Engineer: The target is a macro domain-containing protein from Thomasclavelia spiroformis, possibly just one domain of it. The site is mostly loops, with a short stretch of helix, and the binder is an antibody Fv.

Target sequence: MNYQHLTEVKLKAKYIIHAVGPIYRDGKHGEREILEAAYRNSLLLAKQYKLRSIAFPLISSGIYGYPYNEALEVAKETINKFLIDNDIDVYLVLYR

Starting Fv: VH: EVQLVESGGGLVQPGGSLRLSCAASGFTFGIYDMNWVRQAPGKGLEWVSYIIPNVDVKYYADSVKGRFTISRDNAKNSLYLQMNSLRAEDTAVYYCARDTLGFGGGYGGFGIDYWGQGTLVTVSS VL: DIVMTQSPLSLPVTPGEPASISCRSSQSVVNRSGYTFLDWYLQKPGQSPQLLIYLASNRASGVPDRFSGSGSGTDFTLKISRVEAEDVGVYYCMQDLGERTFGQGTRLEIK

The predicted pose of the binder on its target:
């Protein structure tokens, strides 16, 4: 959420979008819906800027504490839903 | 300057209804989570309801589920609480309160940092 | 629901002396990554509540450094190193890991 204007010189990316997901509590604080919105808003921004491709980490699964399997499910479902009506290459980058 | 001003309180009979309003100013209302918190006379604080700014997610305390409805109008910088089937135990000062920045704390906003002055609801025969 | 229990419920103090308020939760208020969802609020006489401490130990903007919060898991403490007359009021802890709940309050009064 700290908007930083980063250079496009970072590896193979022209732009960086700061997508901020929730700090996970008990799953009953809108965490799923907030995480879905983080992916959806980033995808809409990519579409607005007519980007050919976009890559995501697994948002909120690290220090924000979102359970890994649930975060992965949200990412996949949100991305797949967006791709029904939109033609953009989406990469979900998973690190261990 | 952050301001939250509640209105709509008053005297109502059991079983009646009231609609509380909260006018917000001095901050970007549409990006903050919002609460209603109540305090019965001489008693402690009780959380009532919570609403997130940009998703259709609302939460209620068990004591008010099915009777109260929280809503917001971001264009009017306003928060609302529709209270139906009121009971004597709903008698309290109702505070409109600003919470963590929307996005579940990912922006670093923490706690319920601004509270209105409250509006008194009295439910009595 | 997570039950928050404060002690003492009434705390008379002499000005200039330290004060300590305990808050215990019925279960952990720490998330999977170590975030501790515990806040402290002060309600001065005739006023609305105000945030003092968030995430167990962080002072909110404008809160004097004589206020400090500590604790982990289920046991939390608010300390006032030197009580001043303006500190009179009711102190509430609140957890925000689950459905939000407040302690019953601790009334701090000047002797």
């Amino acid at each position: 959420m700290n908007y930083q204007h980063l250079t496009e010189v970072k590896l193979k990316a022209k732009y960086i979008i700061h997508a901020v997901g929730p700090i996970y509590r008990d799953g009953k604080h809108g965490e799923r819906e907030i995480l879905e919105a983080a992916y959806r808003n980033s995808l809409l921004l990519a579409k607005q800027y007519k980007l050919r491709s976009i890559a995501f980490p697994l948002i909120s699964s690290g220090i924000y504490g979102y359970p890994y399997n649930e975060a992965l499910e949200v990412a996949k479902e949100t991305i797949n839903k967006f791709l029904i009506d939109n033609d953009i290459d989406v990469y979900l980058v998973l690190y261990r | 300057e952050v301001q939250l001003v509640e209105s709509g309180g008053g005297l109502v009979q059991p079983g009646g209804s009231l609609r509380l309003s909260c006018a917000a100013s001095g901050f970007t209302f549409g990006i903050y989570d919002m609460n209603w918190v109540r305090q019965a006379p001489g008693k402690g604080l009780e959380w009532v309801s919570y609403i997130i700014p940009n998703v259709d997610v609302k939460y209620y305390a068990d004591s008010v589920k099915g009777r109260f409805t929280i809503s917001r109008d971001n264009a009017k910088n306003s928060l609302y609480l529709q209270m139906n089937s009121l009971r004597a135990e709903d008698t309290a000062v109702y505070y409109c309160a600003r919470d963590t920045l929307g996005f579940g704390g990912g922006y670093g906003g923490f706690g319920i940092d601004y509270w209105g002055q409250g509006t008194l609801v009295t439910v009595s025969s | 629901d997570i039950v928050m229990t404060q002690s003492p419920l009434s705390l008379p103090v002499t000005p200039g002396e330290p004060a300590s308020i305990s808050c215990r939760s019925s279960q952990s208020v720490v998330n999977r990554s170590g975030y501790t969802f515990l806040d402290w609020y002060l309600q001065k006489p005739g006023q609305s509540p105000q945030l003092l401490i968030y995430l167990a130990s962080n002072r909110a903007s404008g809160v004097p450094d004589r206020f400090s919060g500590s604790g982990s898991g289920t046991d939390f403490t608010l300390k006032i190193s030197r009580v001043e007359a303006e500190d009179v009021g009711v102190y509430y802890c609140m957890q925000d890991l689950g459905e939000r709940t407040f302690g019953q309050g601790t009334r701090l009064e000047i002797k």

Analyst: Every structure and outcome here is a computational prediction, not an assay result. Numbering runs sequentially along each chain, with HC and LC marking the binder's heavy and light chains. Initially, CDR-H2 meets the target helix at E33 and I34, while CDR-H3 and the light chain engage target loops around I23, R25 and Y64.

Engineer: What happens with HC G104D, LC S33A and LC L97Y? The glycine makes a backbone hydrogen bond with target I23, the serine bonds to the backbone of G62, I63 and G65, and the leucine rests against R25.

Analyst: This design is predicted to bind better and becomes the baseline. HC D104 touches target V20, LC A33 trades the serine's bonds for contact with Y64, and LC Y97 lies along R25 and D26, bonding to the R25 backbone. HC F103 and Y107 gain hydrophobic contacts, while HC G106 loses its bond to target Y64. The added packing may outweigh the lost bonds, though no single mutation can be credited.

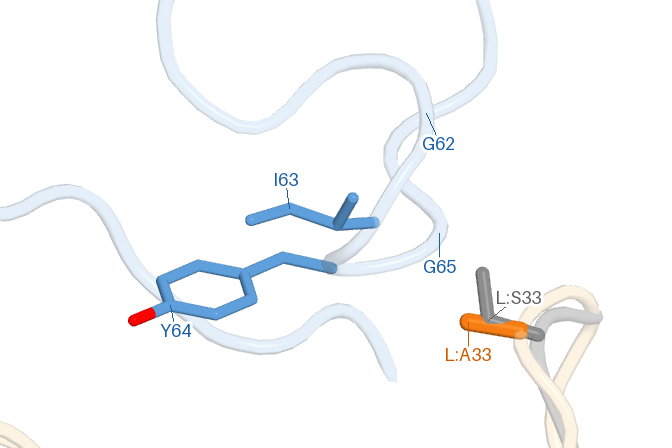
LC S33A beside target G62 to G65, with the old side chain gray, the new one orange and target residues blue. These views use one predicted model apiece and draw its polar contacts as dashes; a bond that most other predictions lack is treated as absent in the text.

Engineer: And HC Y59F, D104E and G108Y? HC Y59 bonds to the backbone of target K28 and G30, the aspartate meets V20, and the glycine grazes R25.

Analyst: That step ranks worse. HC Y108 contacts target R25 and H29, but HC E104 has no stable partner. HC F59 still touches the loop but lacks the hydroxyl for those bonds, a plausible cost.

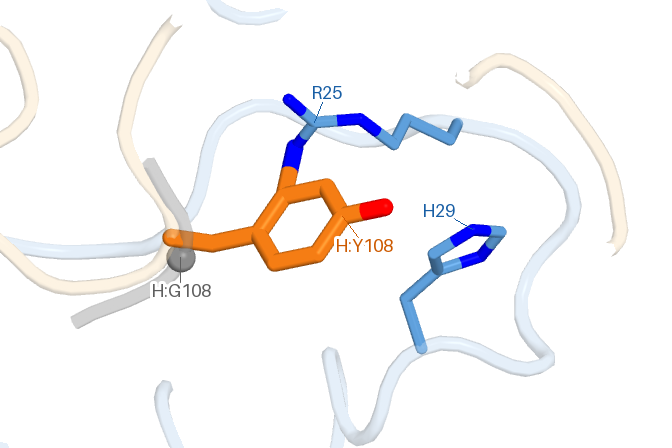
HC G108Y with target R25 and H29.

Engineer: What about HC V55H, HC Y59N and LC F37Y? The valine brushes target E33 and A37, the tyrosine holds K28 to G30, and the phenylalanine covers I23 and R25.

Analyst: They are expected to reduce affinity sharply. No reliable pose emerges, so new contacts are unknown, but asparagine may be too short to replace the tyrosine.

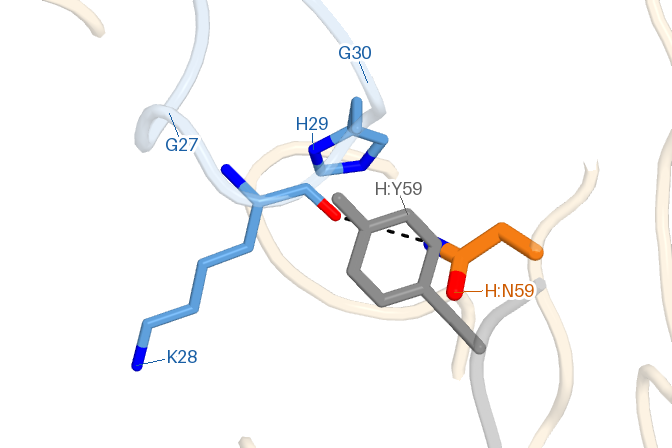
HC Y59N near target G27 to G30.

Engineer: How do HC Y59D and G109W fare with LC R32N and F37E? In order, the old residues meet target K28 to G30, R25 through a backbone bond, P67, and I23 with R25.

Analyst: The variant ranks far worse and cannot be placed with confidence. Replacing two interface rings with acids probably sacrifices packing.

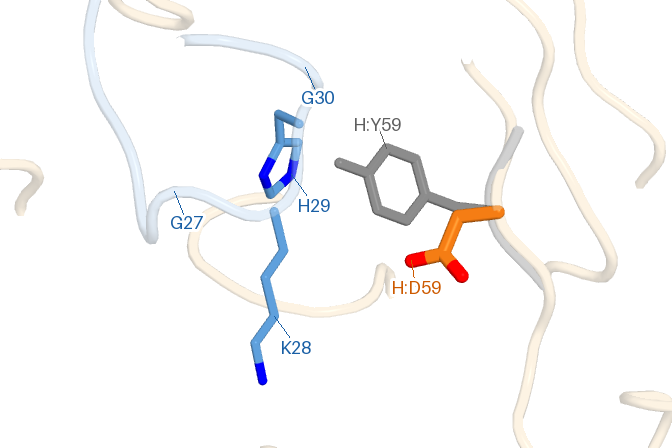
HC Y59D laid onto the baseline pose, by target G27 to G30.

Engineer: Suppose HC I52V and Y59S come with LC R32F and A33D. The HC positions touch target I34 and K28 to G30, and the LC positions touch P67 and Y64.

Analyst: The set is predicted to be strongly deleterious, with no dependable pose. Serine lacks tyrosine's reach, and aspartate may sit poorly beside the target loop's backbone carbonyls.

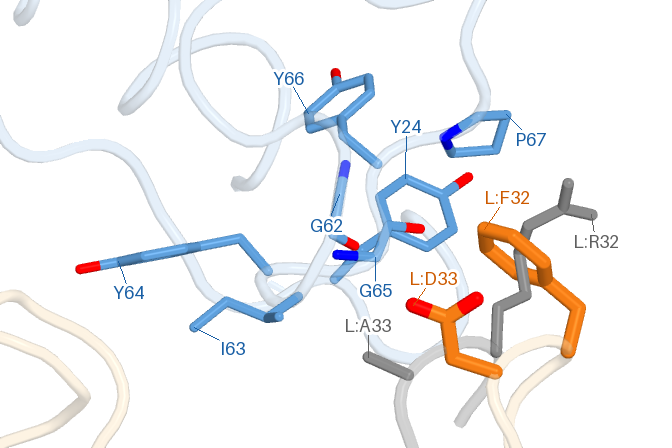
LC A33D and R32F with target Y24 and G62 to P67.

Engineer: What of HC I52F, LC Y35R and LC Y97K? The isoleucine contacts target I34, LC Y35 skims I23 and I63, and LC Y97 holds R25 and D26.

Analyst: Predicted binding is much worse, and the arrangement is uncertain. Added positive charge near target R25 could be repulsive.

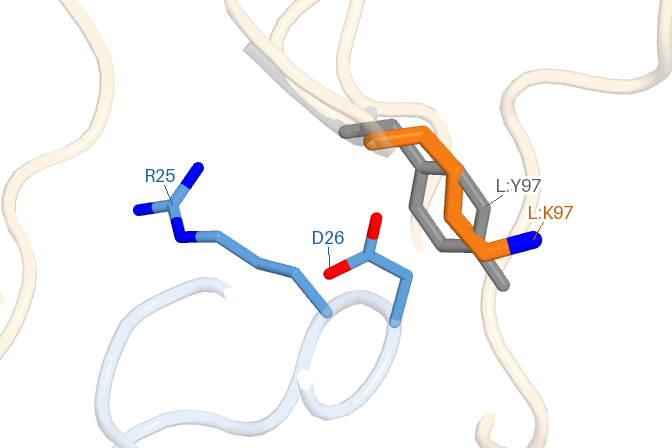
LC Y97K beside target R25 and D26.

Engineer: And HC F103W with LC A33M and F37Y? HC F103 lies against target I23 and Y64, the alanine against Y64, and LC F37 against I23 and R25.

Analyst: This ranks far below the baseline, without a trustworthy pose. All three side chains grow, so crowding is a reasonable guess.

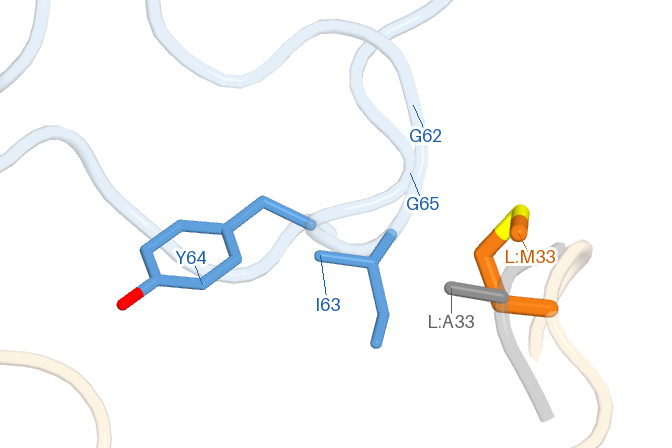
LC A33M next to target G62 to G65.

Engineer: Consider HC F103M, Y107W and F110V with LC D96G. Both phenylalanines touch target I23, HC F103 also meets Y64, and the tyrosine meets I34. LC D96 forms a salt bridge and a backbone bond with target R25.

Analyst: The step is predicted to be neutral, so the baseline stays. HC M103 and V110 make only faint contacts, and LC G96 keeps just the backbone bond. HC W107 covers target V20 and I34 and pairs backbones with G21 and I23, while the HC 104 to 106 backbone bonds to target Y64. Gains and losses appear to cancel.

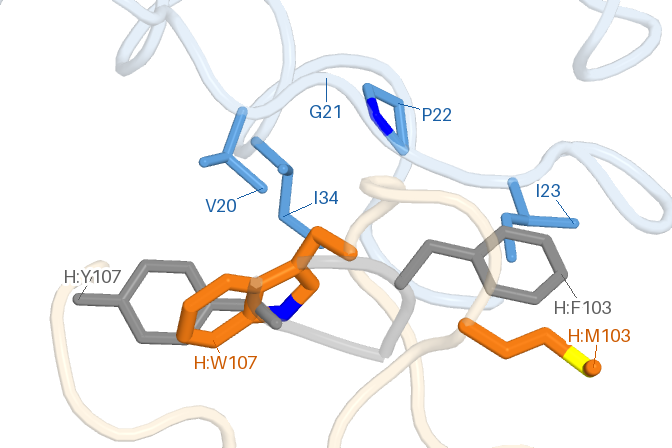
HC Y107W and F103M by target V20 to I23 and I34, with the old binder laid onto the new pose.

Engineer: What about HC G106D, LC A33L and LC G98M? HC G106 lightly touches target V20, the alanine meets Y64, and the LC G98 backbone bonds to H29.

Analyst: A large reduction in affinity is expected, and the pose is unresolved. These small residues may occupy spaces or turns that larger ones cannot.

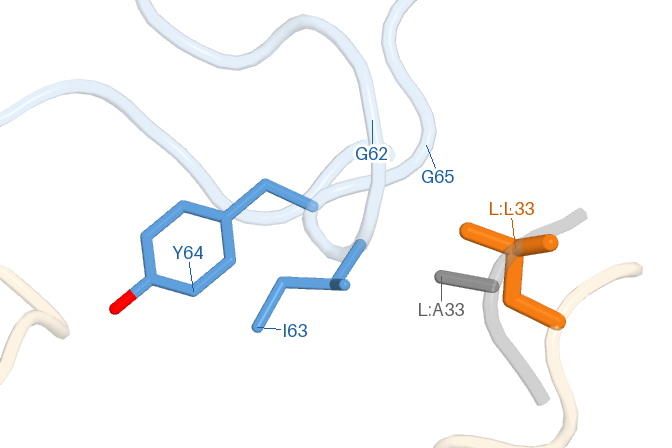
LC A33L alongside target G62 to G65.

Engineer: And HC N54I, F103Y and I112M? Only the phenylalanine has steady contacts, with target I23 and Y64.

Analyst: Together they are predicted to be beneficial, and all three join the baseline. HC I54 and its neighbour V55 now pack against target I34, and the HC D104 and G105 backbones bond to target Y64. HC Y103 only grazes target I23, and HC M112 has no lasting contact. Better hydrophobic cover of the helix is a likely contributor.

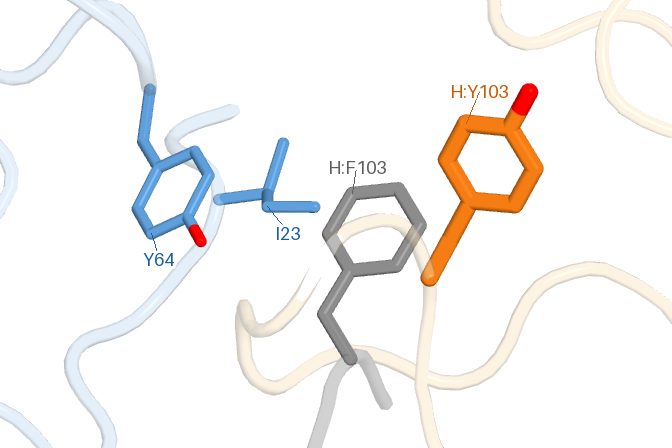
HC F103Y with target I23 and Y64.

Engineer: How about HC F110Y with LC D96Y and G98L? The phenylalanine now touches target I23 and R25, the aspartate pairs with R25, and the glycine bonds to H29.

Analyst: The design is predicted to bind far worse, with no convincing placement. Removing the charge partner while adding bulk around target R25 may be too disruptive.

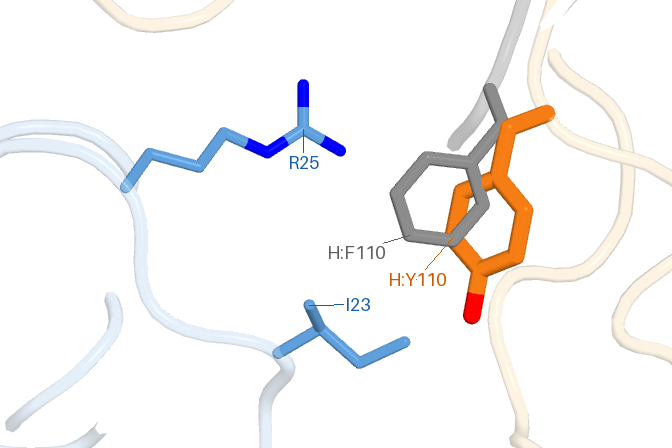
HC F110Y laid onto the baseline pose, near target I23 and R25.

Engineer: What follows from HC I52N and Y107I plus LC D96T and G98Y? HC I52 brushes target H29, G30 and I34. HC Y107 touches I34 and now pairs backbones with G21 and I23, while the LC pair holds R25 and H29.

Analyst: That ranks much worse. The geometry is too uncertain to give a cause, though a beta-branched residue at HC 107 could disturb the backbone pairing.

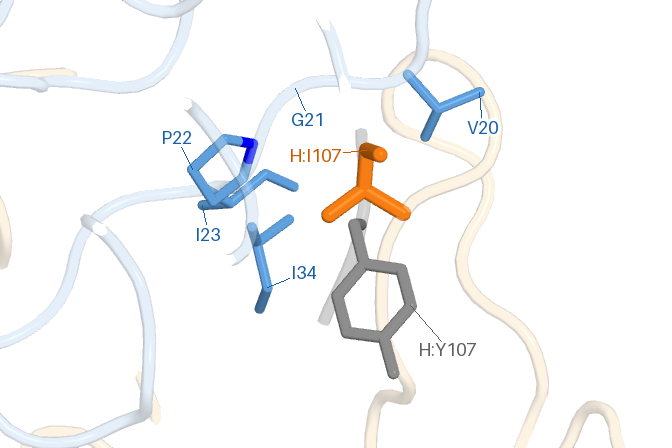
HC Y107I laid onto the baseline pose, with target V20 to I23 and I34.

Engineer: And HC I52V and G109P with LC A33S and Y35W? The isoleucine skims target H29, G30 and I34, the glycine backbone bonds to R25, the alanine meets Y64, and the tyrosine covers I23 and Y64.

Analyst: These are expected to reduce affinity greatly. Yet HC V52 contacts target I34, HC P109 keeps the R25 bond, LC S33 bonds to the G62 and G65 backbone, and LC W35 adds a bond to I63. HC F110 loses its packing with target R25, but the contacts do not explain so large a drop. Extra hydrogen bonds are no guarantee of improvement.

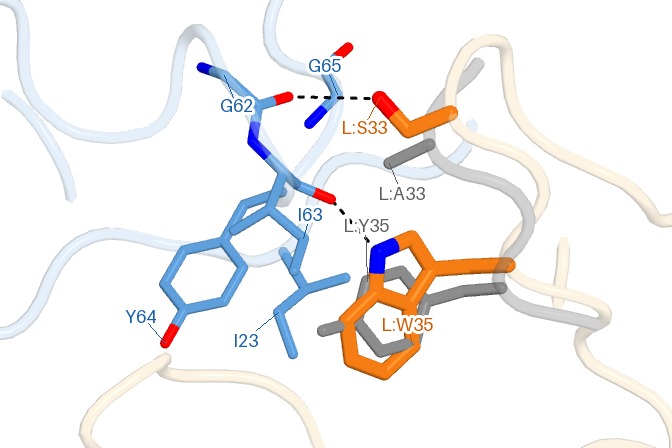
LC A33S and Y35W beside target I23 and G62 to G65.

Engineer: What about HC V57G, D104G and G105A with LC A33H? The valine rests against target G30 and E33. The other three engage target Y64, the HC pair through backbone bonds.

Analyst: The step is predicted to be highly deleterious and yields no clear pose. Glycine removes the side chain facing the helix, and histidine may crowd target Y64.

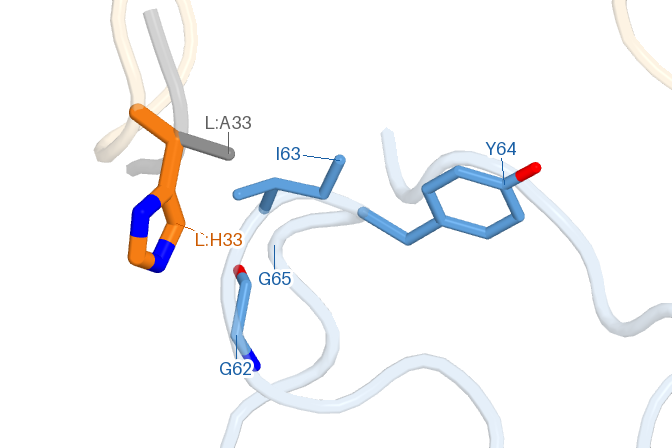
LC A33H near target G62 to G65.

Engineer: Take HC F110R with LC R32L, Y35K and D96N. In order, the old residues contact target I23 and R25, P67, I23 and Y64, and R25 by salt bridge.

Analyst: This variant ranks far worse, and its contacts cannot be assigned. Two rings become cations and an acid is neutralized, which probably suits neither the target's hydrophobic I23 nor its positive R25.

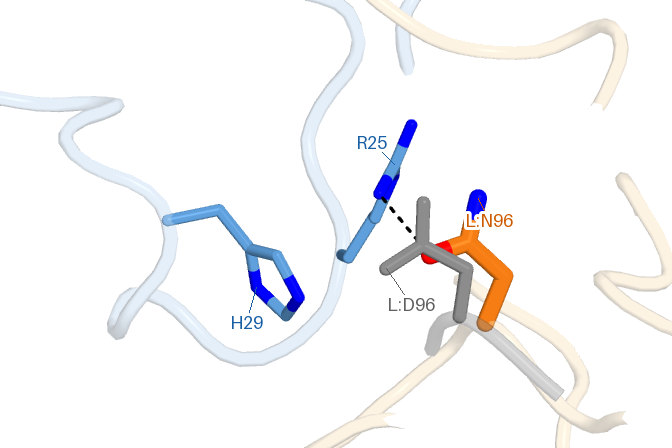
LC D96N with target R25 and H29.

Engineer: And HC P53N, V57L, L101K and G111I? Only the valine consistently touches the target, at G30 and E33.

Analyst: These are expected to enhance affinity and are carried forward. HC L57 lies against target E33, the other three still lack steady contacts, and HC G109 loses its bond to target R25. The contacts do not account for the gain, which might come from altered loop shape.

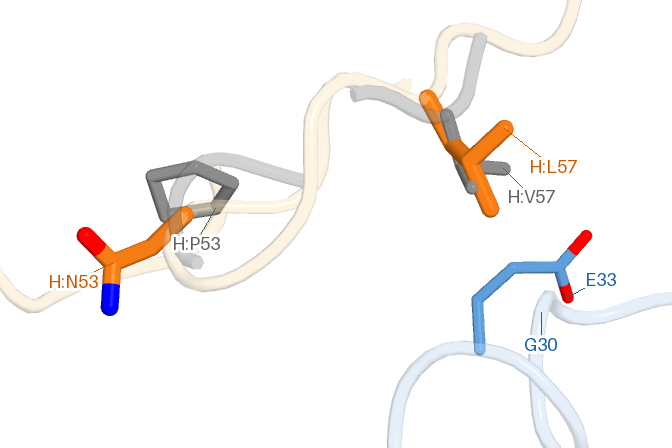
HC V57L and P53N by target G30 and E33.

Engineer: Which design is best overall?

Analyst: That latest baseline, carrying HC P53N, N54I, V57L, L101K, F103Y, G104D, G111I and I112M with LC S33A and L97Y. It is predicted to bind far better than the start, with moderate confidence in the modelled interface.

Final Fv: VH: EVQLVESGGGLVQPGGSLRLSCAASGFTFGIYDMNWVRQAPGKGLEWVSYIINIVDLKYYADSVKGRFTISRDNAKNSLYLQMNSLRAEDTAVYYCARDTKGYDGGYGGFIMDYWGQGTLVTVSS VL: DIVMTQSPLSLPVTPGEPASISCRSSQSVVNRAGYTFLDWYLQKPGQSPQLLIYLASNRASGVPDRFSGSGSGTDFTLKISRVEAEDVGVYYCMQDYGERTFGQGTRLEIK

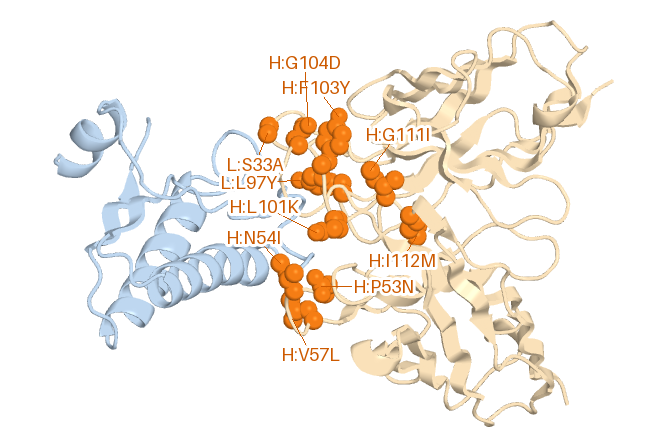
The whole final complex, with the target pale blue, the binder pale orange and side chains that differ from the start as orange spheres.

Engineer: So what does this target want from a binder?

Analyst: Since the mutations come in groups, each preference is an inference. The predictions favor aliphatic side chains at HC 54, 55 and 57 against target E33 and I34, and tyrosine at HC 59 for bonding to the G30 backbone. They favor an aromatic at HC 107 over target V20 and I34, with the CDR-H3 backbone bonding to G21, I23 and Y64.

Around target I23 and R25, they favor rings at LC 35, 37 and 97 and HC 110, plus aspartate at LC 96, although one neutral step gives up the last two while gaining contacts elsewhere. Alanine suits LC 33 and glycine suits LC 98, since every variant enlarging either ranks far worse. The changes to avoid are bulk at those two positions, replacement of HC Y59, and positive charges in place of the rings around target I23 and R25.